# Fitting a nanobody to the strands and helices of a NIPSNAP domain

A surface that mixes charged and greasy residues poses an awkward problem: a binder must cover the hydrophobic groups without stranding polar ones away from water. The target here, a NIPSNAP domain-containing protein from Bacteroidota, offered such a site across its strands and neighbouring helices. All structures and outcomes below were computed, and none was tested by experiment.

Target sequence: MAFHNKETSIESPIHQLRIYQVPKENRMVFHERFRDHAHRIMKKYGFNIVSIWESNFNNKVEFVYLLEWKDKKTMENAWKNFMADQEWKDIKKESSKIHGTFVENIEDRTLMLTDYSPQKKLLKE

Starting nanobody: DVQLVESGGGLVQPGGSLRLSCAASGRTDDIKITGWFRQAPGKEREFVVAIFTEAGGDDAVSLEGRFTISRDNAKNTVYLQINSLRPEDTAVYYCASSLNGNGLGKNALRYMNYWGQGTLVTVSS

Numbering runs sequentially along each chain, not by an antibody scheme. Each variant was compared with the parent, the best design up to that point.

## Asp59Trp

Binder Asp59, in CDR2, packed against target Met83 and formed a salt bridge with Lys92. Tryptophan there was predicted to destabilize the complex. No reliable binding geometry emerged, perhaps because a bulky, neutral ring suited this partly basic patch poorly.

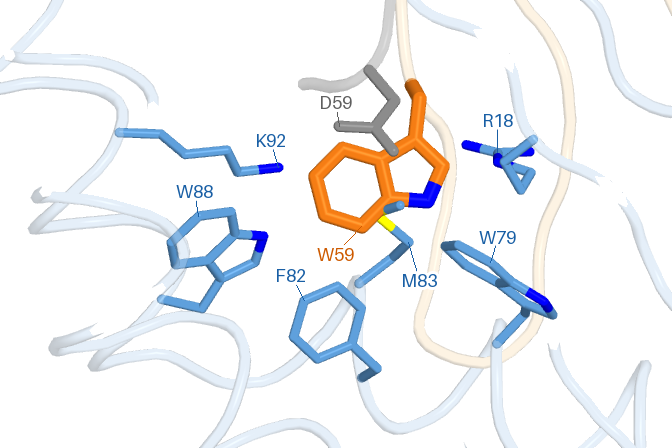
Asp59Trp overlaid on the parent's pose near target Met83 and Lys92, with the old side chain gray, the new one orange and target residues blue. Each close-up shows one of several predicted models, with close polar atoms joined by dashes; only those that persist from model to model count as bonds in the text.

## Gly103Pro/Leu104Asn

In CDR3, Gly103 grazed target residues 106 to 108, while Leu104 packed on target Ile106 and hydrogen-bonded to it backbone to backbone. The pair was predicted to destabilize the complex, and the docking became uncertain. Proline may have constrained the loop, or asparagine may have spoiled the hydrophobic contact.

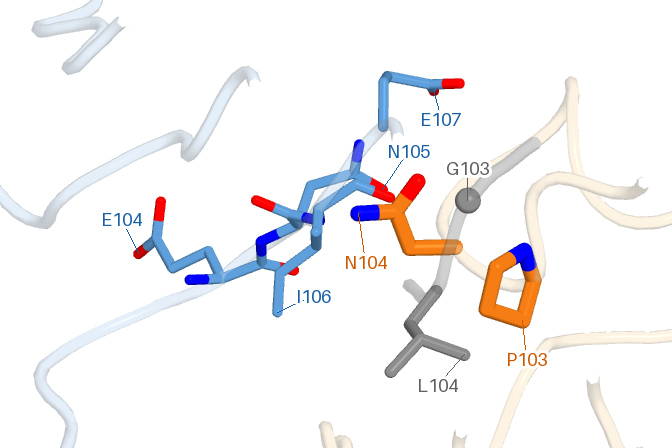
Gly103Pro/Leu104Asn overlaid on the parent's pose beside target Ile106 and Glu107.

## Asp59Lys/Gly101Trp

These edits replaced Asp59, the partner of target Lys92, and CDR3 Gly101, which brushed target Asp108. The prediction was a less stable complex with no trustworthy arrangement. Charge reversal near Lys92 could have caused repulsion, though the added tryptophan might also have been responsible.

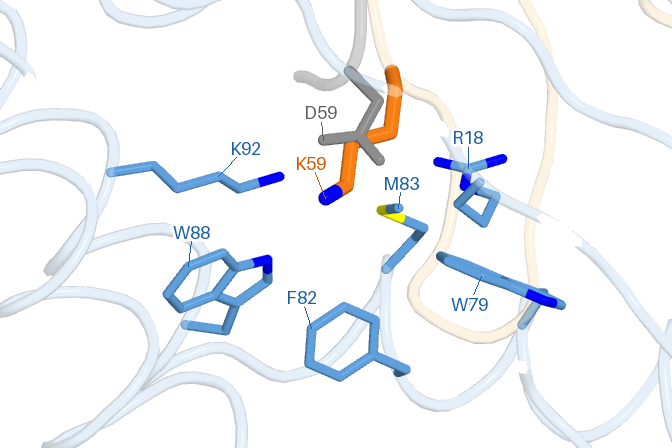
Asp59Lys overlaid on the parent's pose near target Arg18 and Lys92.

## Glu54Ile/Gly56Arg

CDR2 residues Glu54 and Gly56 lay at the fringe, just reaching target Lys80 and Met83, respectively. Changing both was predicted to destabilize the complex. The nanobody could not be placed with confidence, and such faint original contacts did not explain why.

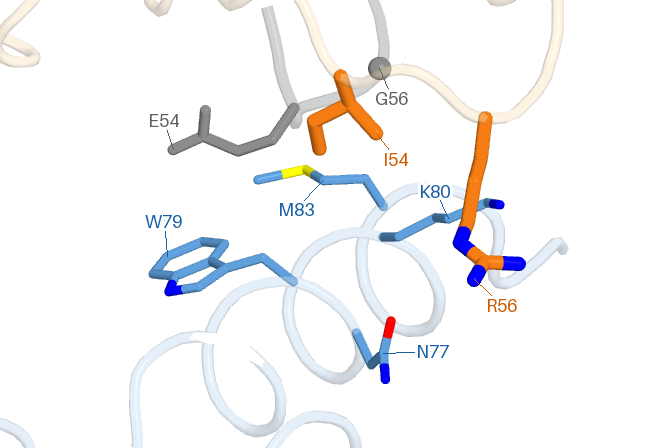
Glu54Ile/Gly56Arg overlaid on the parent's pose near target Lys80 and Met83.

## Phe52Tyr/Ala55Met

Also in CDR2, Phe52 rested on target Ile106 and Ala55 skimmed Met83. Modelled stability fell when both were enlarged, and no dependable pose remained. A hydroxyl near hydrophobic surface or crowding by methionine were possible causes that this variant could not separate.

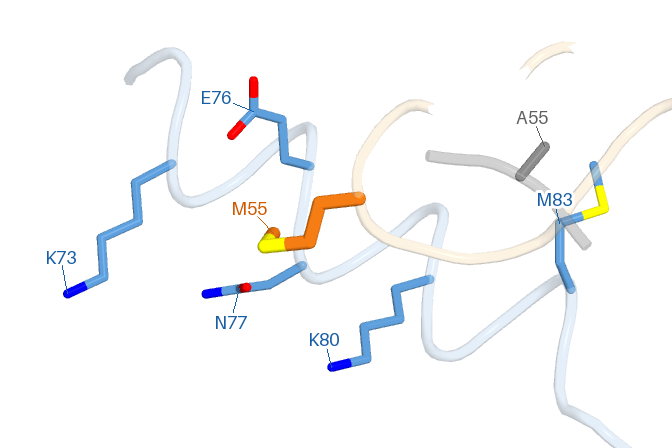
Ala55Met overlaid on the parent's pose near target Glu76, Lys80 and Met83.

## Asp59Met/Leu104Tyr

Binder Asp59 had contacted target Met83 and Lys92, and Leu104 had covered Ile106. Together, these replacements were predicted to destabilize the complex. The binding mode was left unresolved, possibly through the lost charge or an aromatic ring that fitted Ile106 poorly.

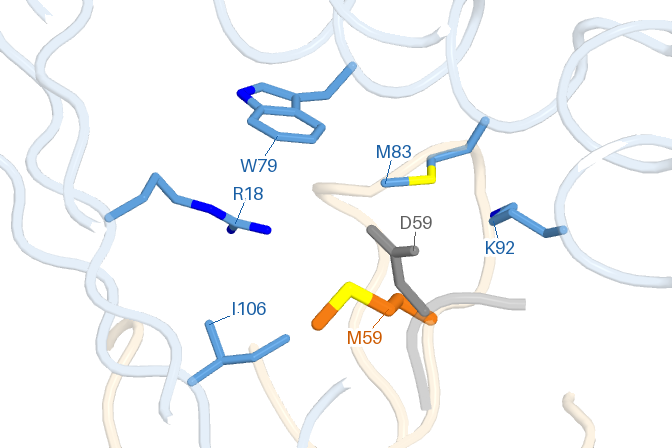
Asp59Met overlaid on the parent's pose near target Met83 and Lys92.

## Leu104Thr

Here only Leu104, the binder residue paired with target Ile106, changed. Threonine gave a complex predicted to be less stable, without a credible pose. Its shorter, more polar side chain probably offered Ile106 too little hydrophobic surface.

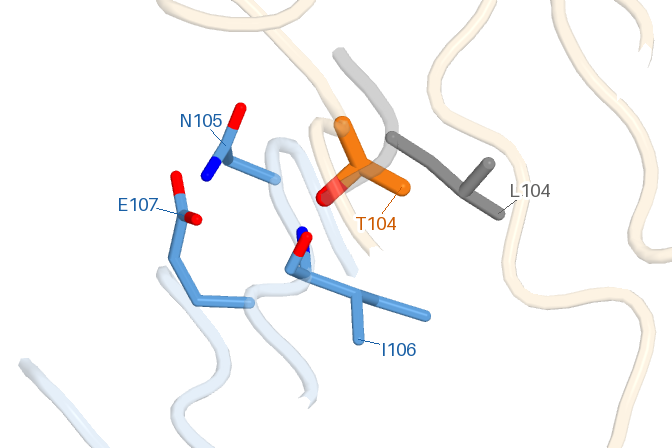
Leu104Thr overlaid on the parent's pose beside target Ile106.

## Asp59Gln/Gly105Ser/Asn107Ser

Besides Asp59, with its salt bridge to target Lys92, this variant altered CDR3 Gly105 and Asn107, both in light contact around target Asn105. The combination was predicted to destabilize the complex, and its placement was doubtful. The recurring losses without Asp59 suggested that its charge mattered, although only Asp59Trp had tested that position alone.

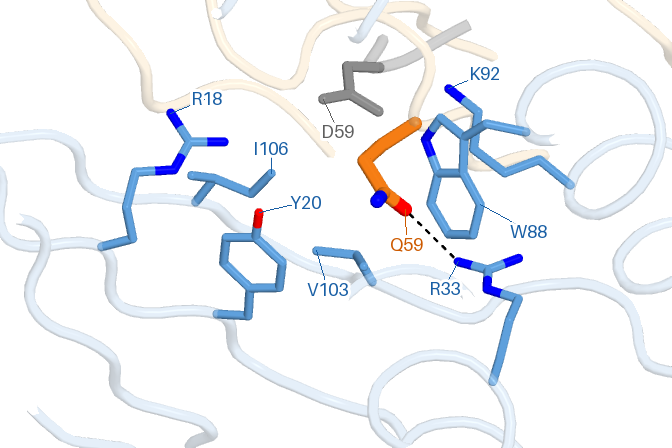
Asp59Gln near target Arg18, Arg33 and Lys92.

## Leu104Ile

Binder Leu104, packed and backbone-bonded to target Ile106, was exchanged for its isomer. This edit was predicted to stabilize the complex, and the variant became the parent.

Ile104 kept both interactions. Binder Lys106 gained a backbone hydrogen bond with target Glu104, Asn102 packed on target Arg109, and Glu54 paired with target Lys72, while the Asp59 bridge to Lys92 disappeared. Side chains branched at the beta carbon favor an extended backbone, so isoleucine may have steadied CDR3 along the target strand. Threonine shares that branching but lacks the hydrophobic bulk, so both properties seemed necessary for a gain.

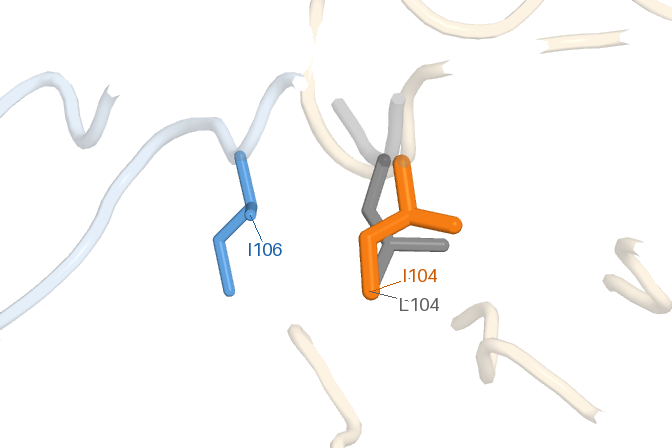
Leu104Ile against target Ile106.

## Lys106Arg/Tyr111Phe

In CDR3, Lys106 sat near target Lys60, hydrogen-bonded to Asn105, and held Glu104 through packing, a backbone bond and a salt bridge. Tyr111 packed on and hydrogen-bonded to target Glu107. These conservative swaps were predicted to destabilize the complex. Arg106 retained only the Asn105 bond, and Phe111, lacking the hydroxyl, made no lasting contact. Either loss could have accounted for the result.

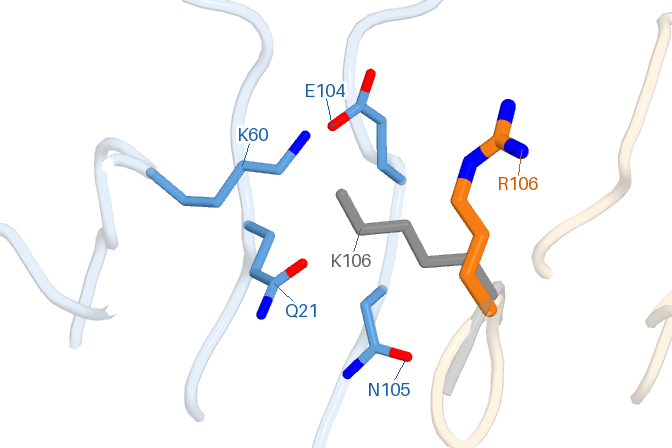
Lys106Arg near target Lys60, Glu104 and Asn105.

## Gly105Ile/Tyr111Leu

Binder Gly105 lightly touched target Glu104 and Asn105, and Tyr111 engaged Glu107. A large drop in stability was predicted, with no convincing pose. Leucine could not reproduce the tyrosine's hydrogen bond, and the loop may have needed glycine's small size or flexibility.

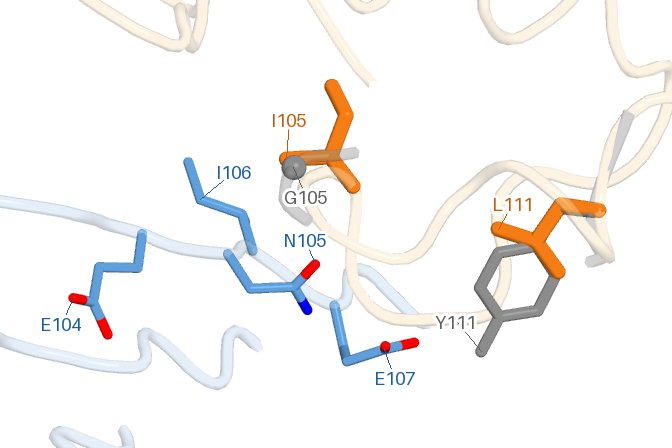
Gly105Ile/Tyr111Leu overlaid on the parent's pose beside target Glu104, Asn105 and Glu107.

## Gly105Phe/Tyr111Arg

The same binder residues, facing target Glu104, Asn105 and Glu107, received different side chains. This variant was predicted to destabilize the complex severely and found no settled orientation. Although arginine could in principle pair with Glu107, any benefit may have been overwhelmed by bulk at position 105. Neither edit was tested alone.

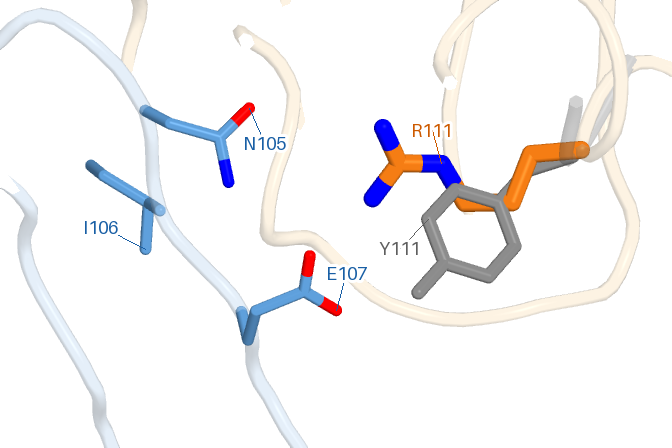
Tyr111Arg overlaid on the parent's pose beside target Glu107.

## Phe52Trp/Asn107Lys

Binder Phe52 now packed on target Ile106 and Asp108, while Asn107 packed on Asn105 and made a backbone hydrogen bond to it. Predicted stability was essentially unchanged, so the parent stayed.

Lys107 preserved the Asn105 contacts, but Trp52 merely grazed target Arg18. Binder Ala55 gained packing on target Met83 and Tyr111 a hydrogen bond to Arg109, while the salt bridges from Glu54 to target Lys72 and Asp59 to target Arg18 vanished. Gains and losses apparently balanced.

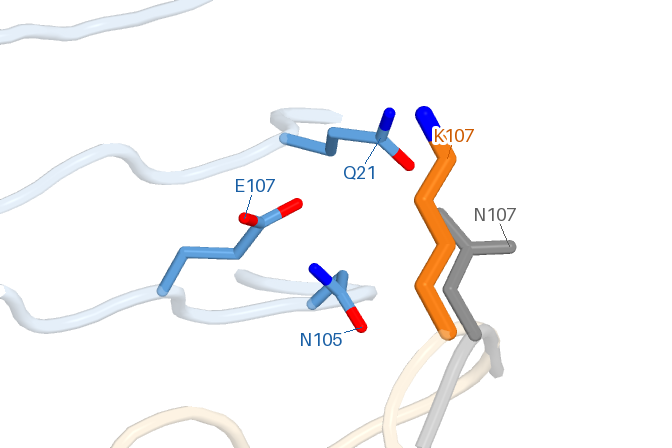
Asn107Lys near target Gln21, Asn105 and Glu107.

## Glu54Gly/Gly103Arg

Binder Glu54 paired with target Lys72 but also lay near the like-charged Glu76, and Gly103 only skimmed target Ile106 and Glu107. The two edits were predicted to stabilize the complex and were carried forward.

Arg103 packed on Glu107 and formed a salt bridge with it, despite nearby target Arg109. Gly54 brushed target Met83, and Ala55 settled against Glu76. Binder Lys106 lost its packing and backbone bond with target Glu104, and Tyr111 its hydrogen bond to Glu107. The new ion pair, relief of repulsion, or both probably outweighed those losses.

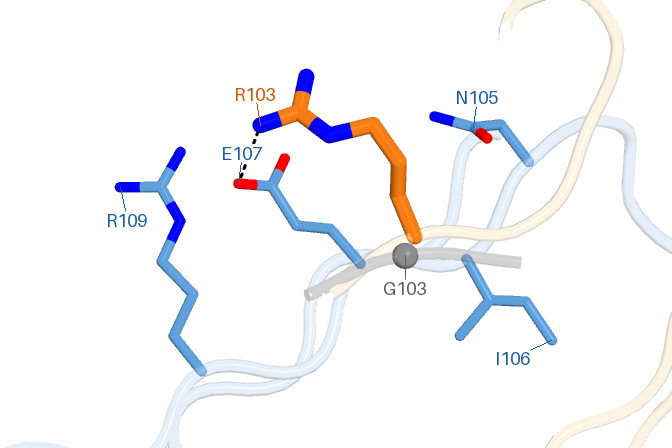
Gly103Arg near target Glu107 and Arg109.

## Ile104Asn

Binder Ile104 still lay on target Ile106, joined to it through the backbone. Asparagine was predicted to destabilize the complex greatly, leaving no well-defined pose. Since asparagine can make the same backbone bonds, the result pointed to the side chain, probably its hydrophobic packing, as what supported the pairing.

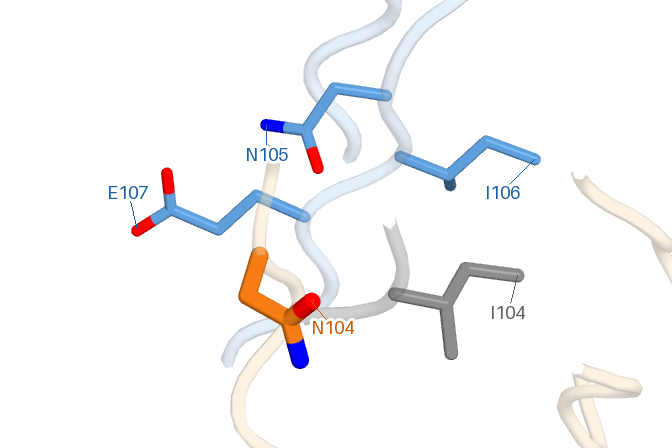
Ile104Asn overlaid on the parent's pose beside target Ile106.

## Gly54Leu

Binder Gly54 made only glancing contact with target Met83. With leucine, the complex was predicted to be less stable. Leu54 hardly reached target Glu76, while binder Ala55 lost its packing on Glu76 and Asp58 its packing on Met83. The added bulk may have shifted CDR2 on the helix without supplying a useful contact.

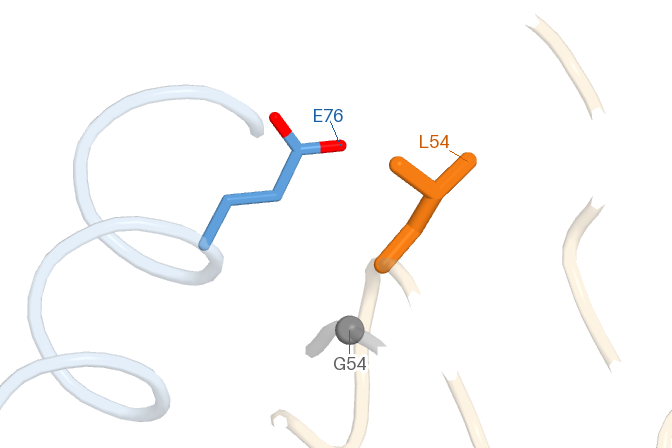
Gly54Leu near target Glu76.

## Lys32Arg/Thr34Met/Asn107Glu

In this parent, neither CDR1 residue, Lys32 or Thr34, kept steady contact with the target, nor did CDR3 Asn107. The three edits were predicted to stabilize the complex substantially, giving a new parent.

Arg32 formed a salt bridge with target Asp108 and hydrogen-bonded to its backbone. Met34 made no persistent contact, and Glu107 just reached target Asn105. In CDR2, Asp58 gained a backbone hydrogen bond to target Lys92, Asp59 switched from target Arg18 to Arg33, and Ala55 left Glu76. Arginine's guanidinium group, able to bond in several directions, offered a plausible explanation, but its contribution was not isolated.

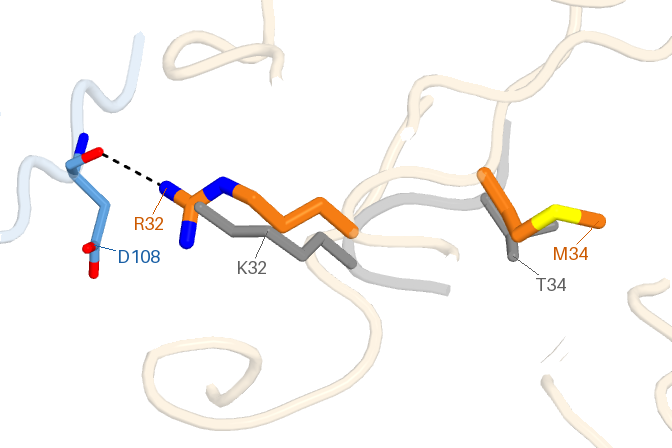
Lys32Arg/Thr34Met with target Asp108.

## Phe52Leu

The ring of binder Phe52 spanned target Ile106 and Asp108. Leucine was predicted to destabilize the complex. It packed only on Ile106, and Arg32 lost its bond to the Asp108 backbone. CDR2 gained polar contacts with target Gln16, Arg18 and Tyr20 but gave up packing on Trp79 and Met83. The ring may have helped position the neighbouring residues, though the neutral Trp52 variant suggested that its own contacts could be compensated.

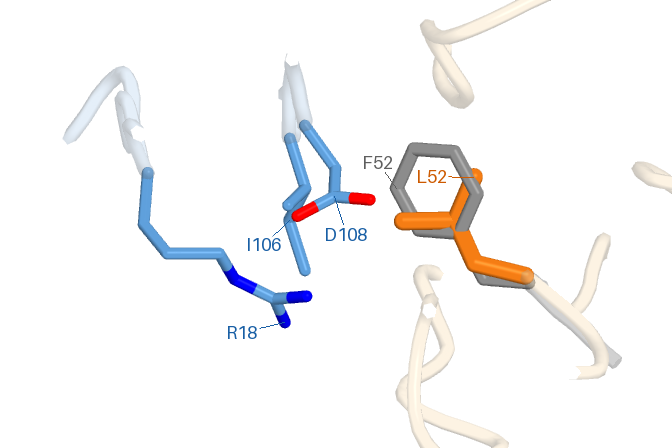
Phe52Leu near target Arg18, Ile106 and Asp108.

## What the target wanted

The best design carried Lys32Arg/Thr34Met/Glu54Gly/Gly103Arg/Leu104Ile/Asn107Glu. It was predicted, with a confidently modelled interface, to form a far more stable complex than the starting nanobody.

Final nanobody: DVQLVESGGGLVQPGGSLRLSCAASGRTDDIRIMGWFRQAPGKEREFVVAIFTGAGGDDAVSLEGRFTISRDNAKNTVYLQINSLRPEDTAVYYCASSLNGNRIGKEALRYMNYWGQGTLVTVSS

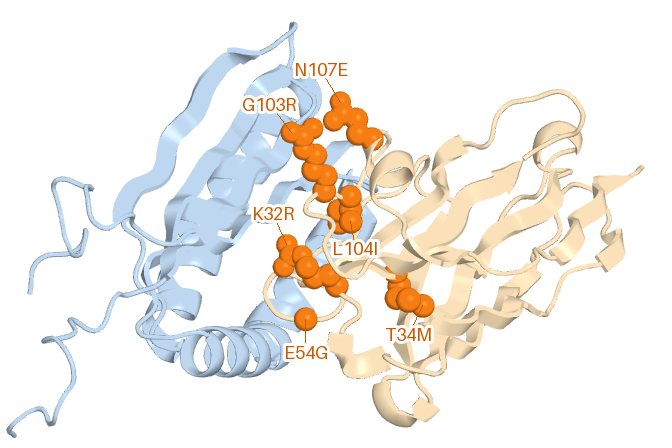
The whole final complex, with the target pale blue, the binder pale orange and side chains differing from the start as orange spheres.

The predictions favored a hydrophobic core around target Ile106, covered by binder Ile104, Phe52 and framework Val61. Position 104 did best with a beta-branched hydrocarbon, and position 52 with an aromatic ring. Backbone bonds from binder Asn102 and Ile104 to target Asp108 and Ile106 aligned CDR3 with the strand.

Around that core, the favored design matched charges: binder Arg32 to target Asp108, Arg103 to Glu107, and Asp59 to a basic patch where its partner varied. Binder Ala55 and Asp58 packed on the helical surface around target Trp79.

The predictions argued most clearly against polar side chains at binder position 104, leucine at 52 or 54, and tryptophan at 59. On weaker evidence from combined edits, they also favored keeping an acid at 59, glycine at 105 and tyrosine at 111.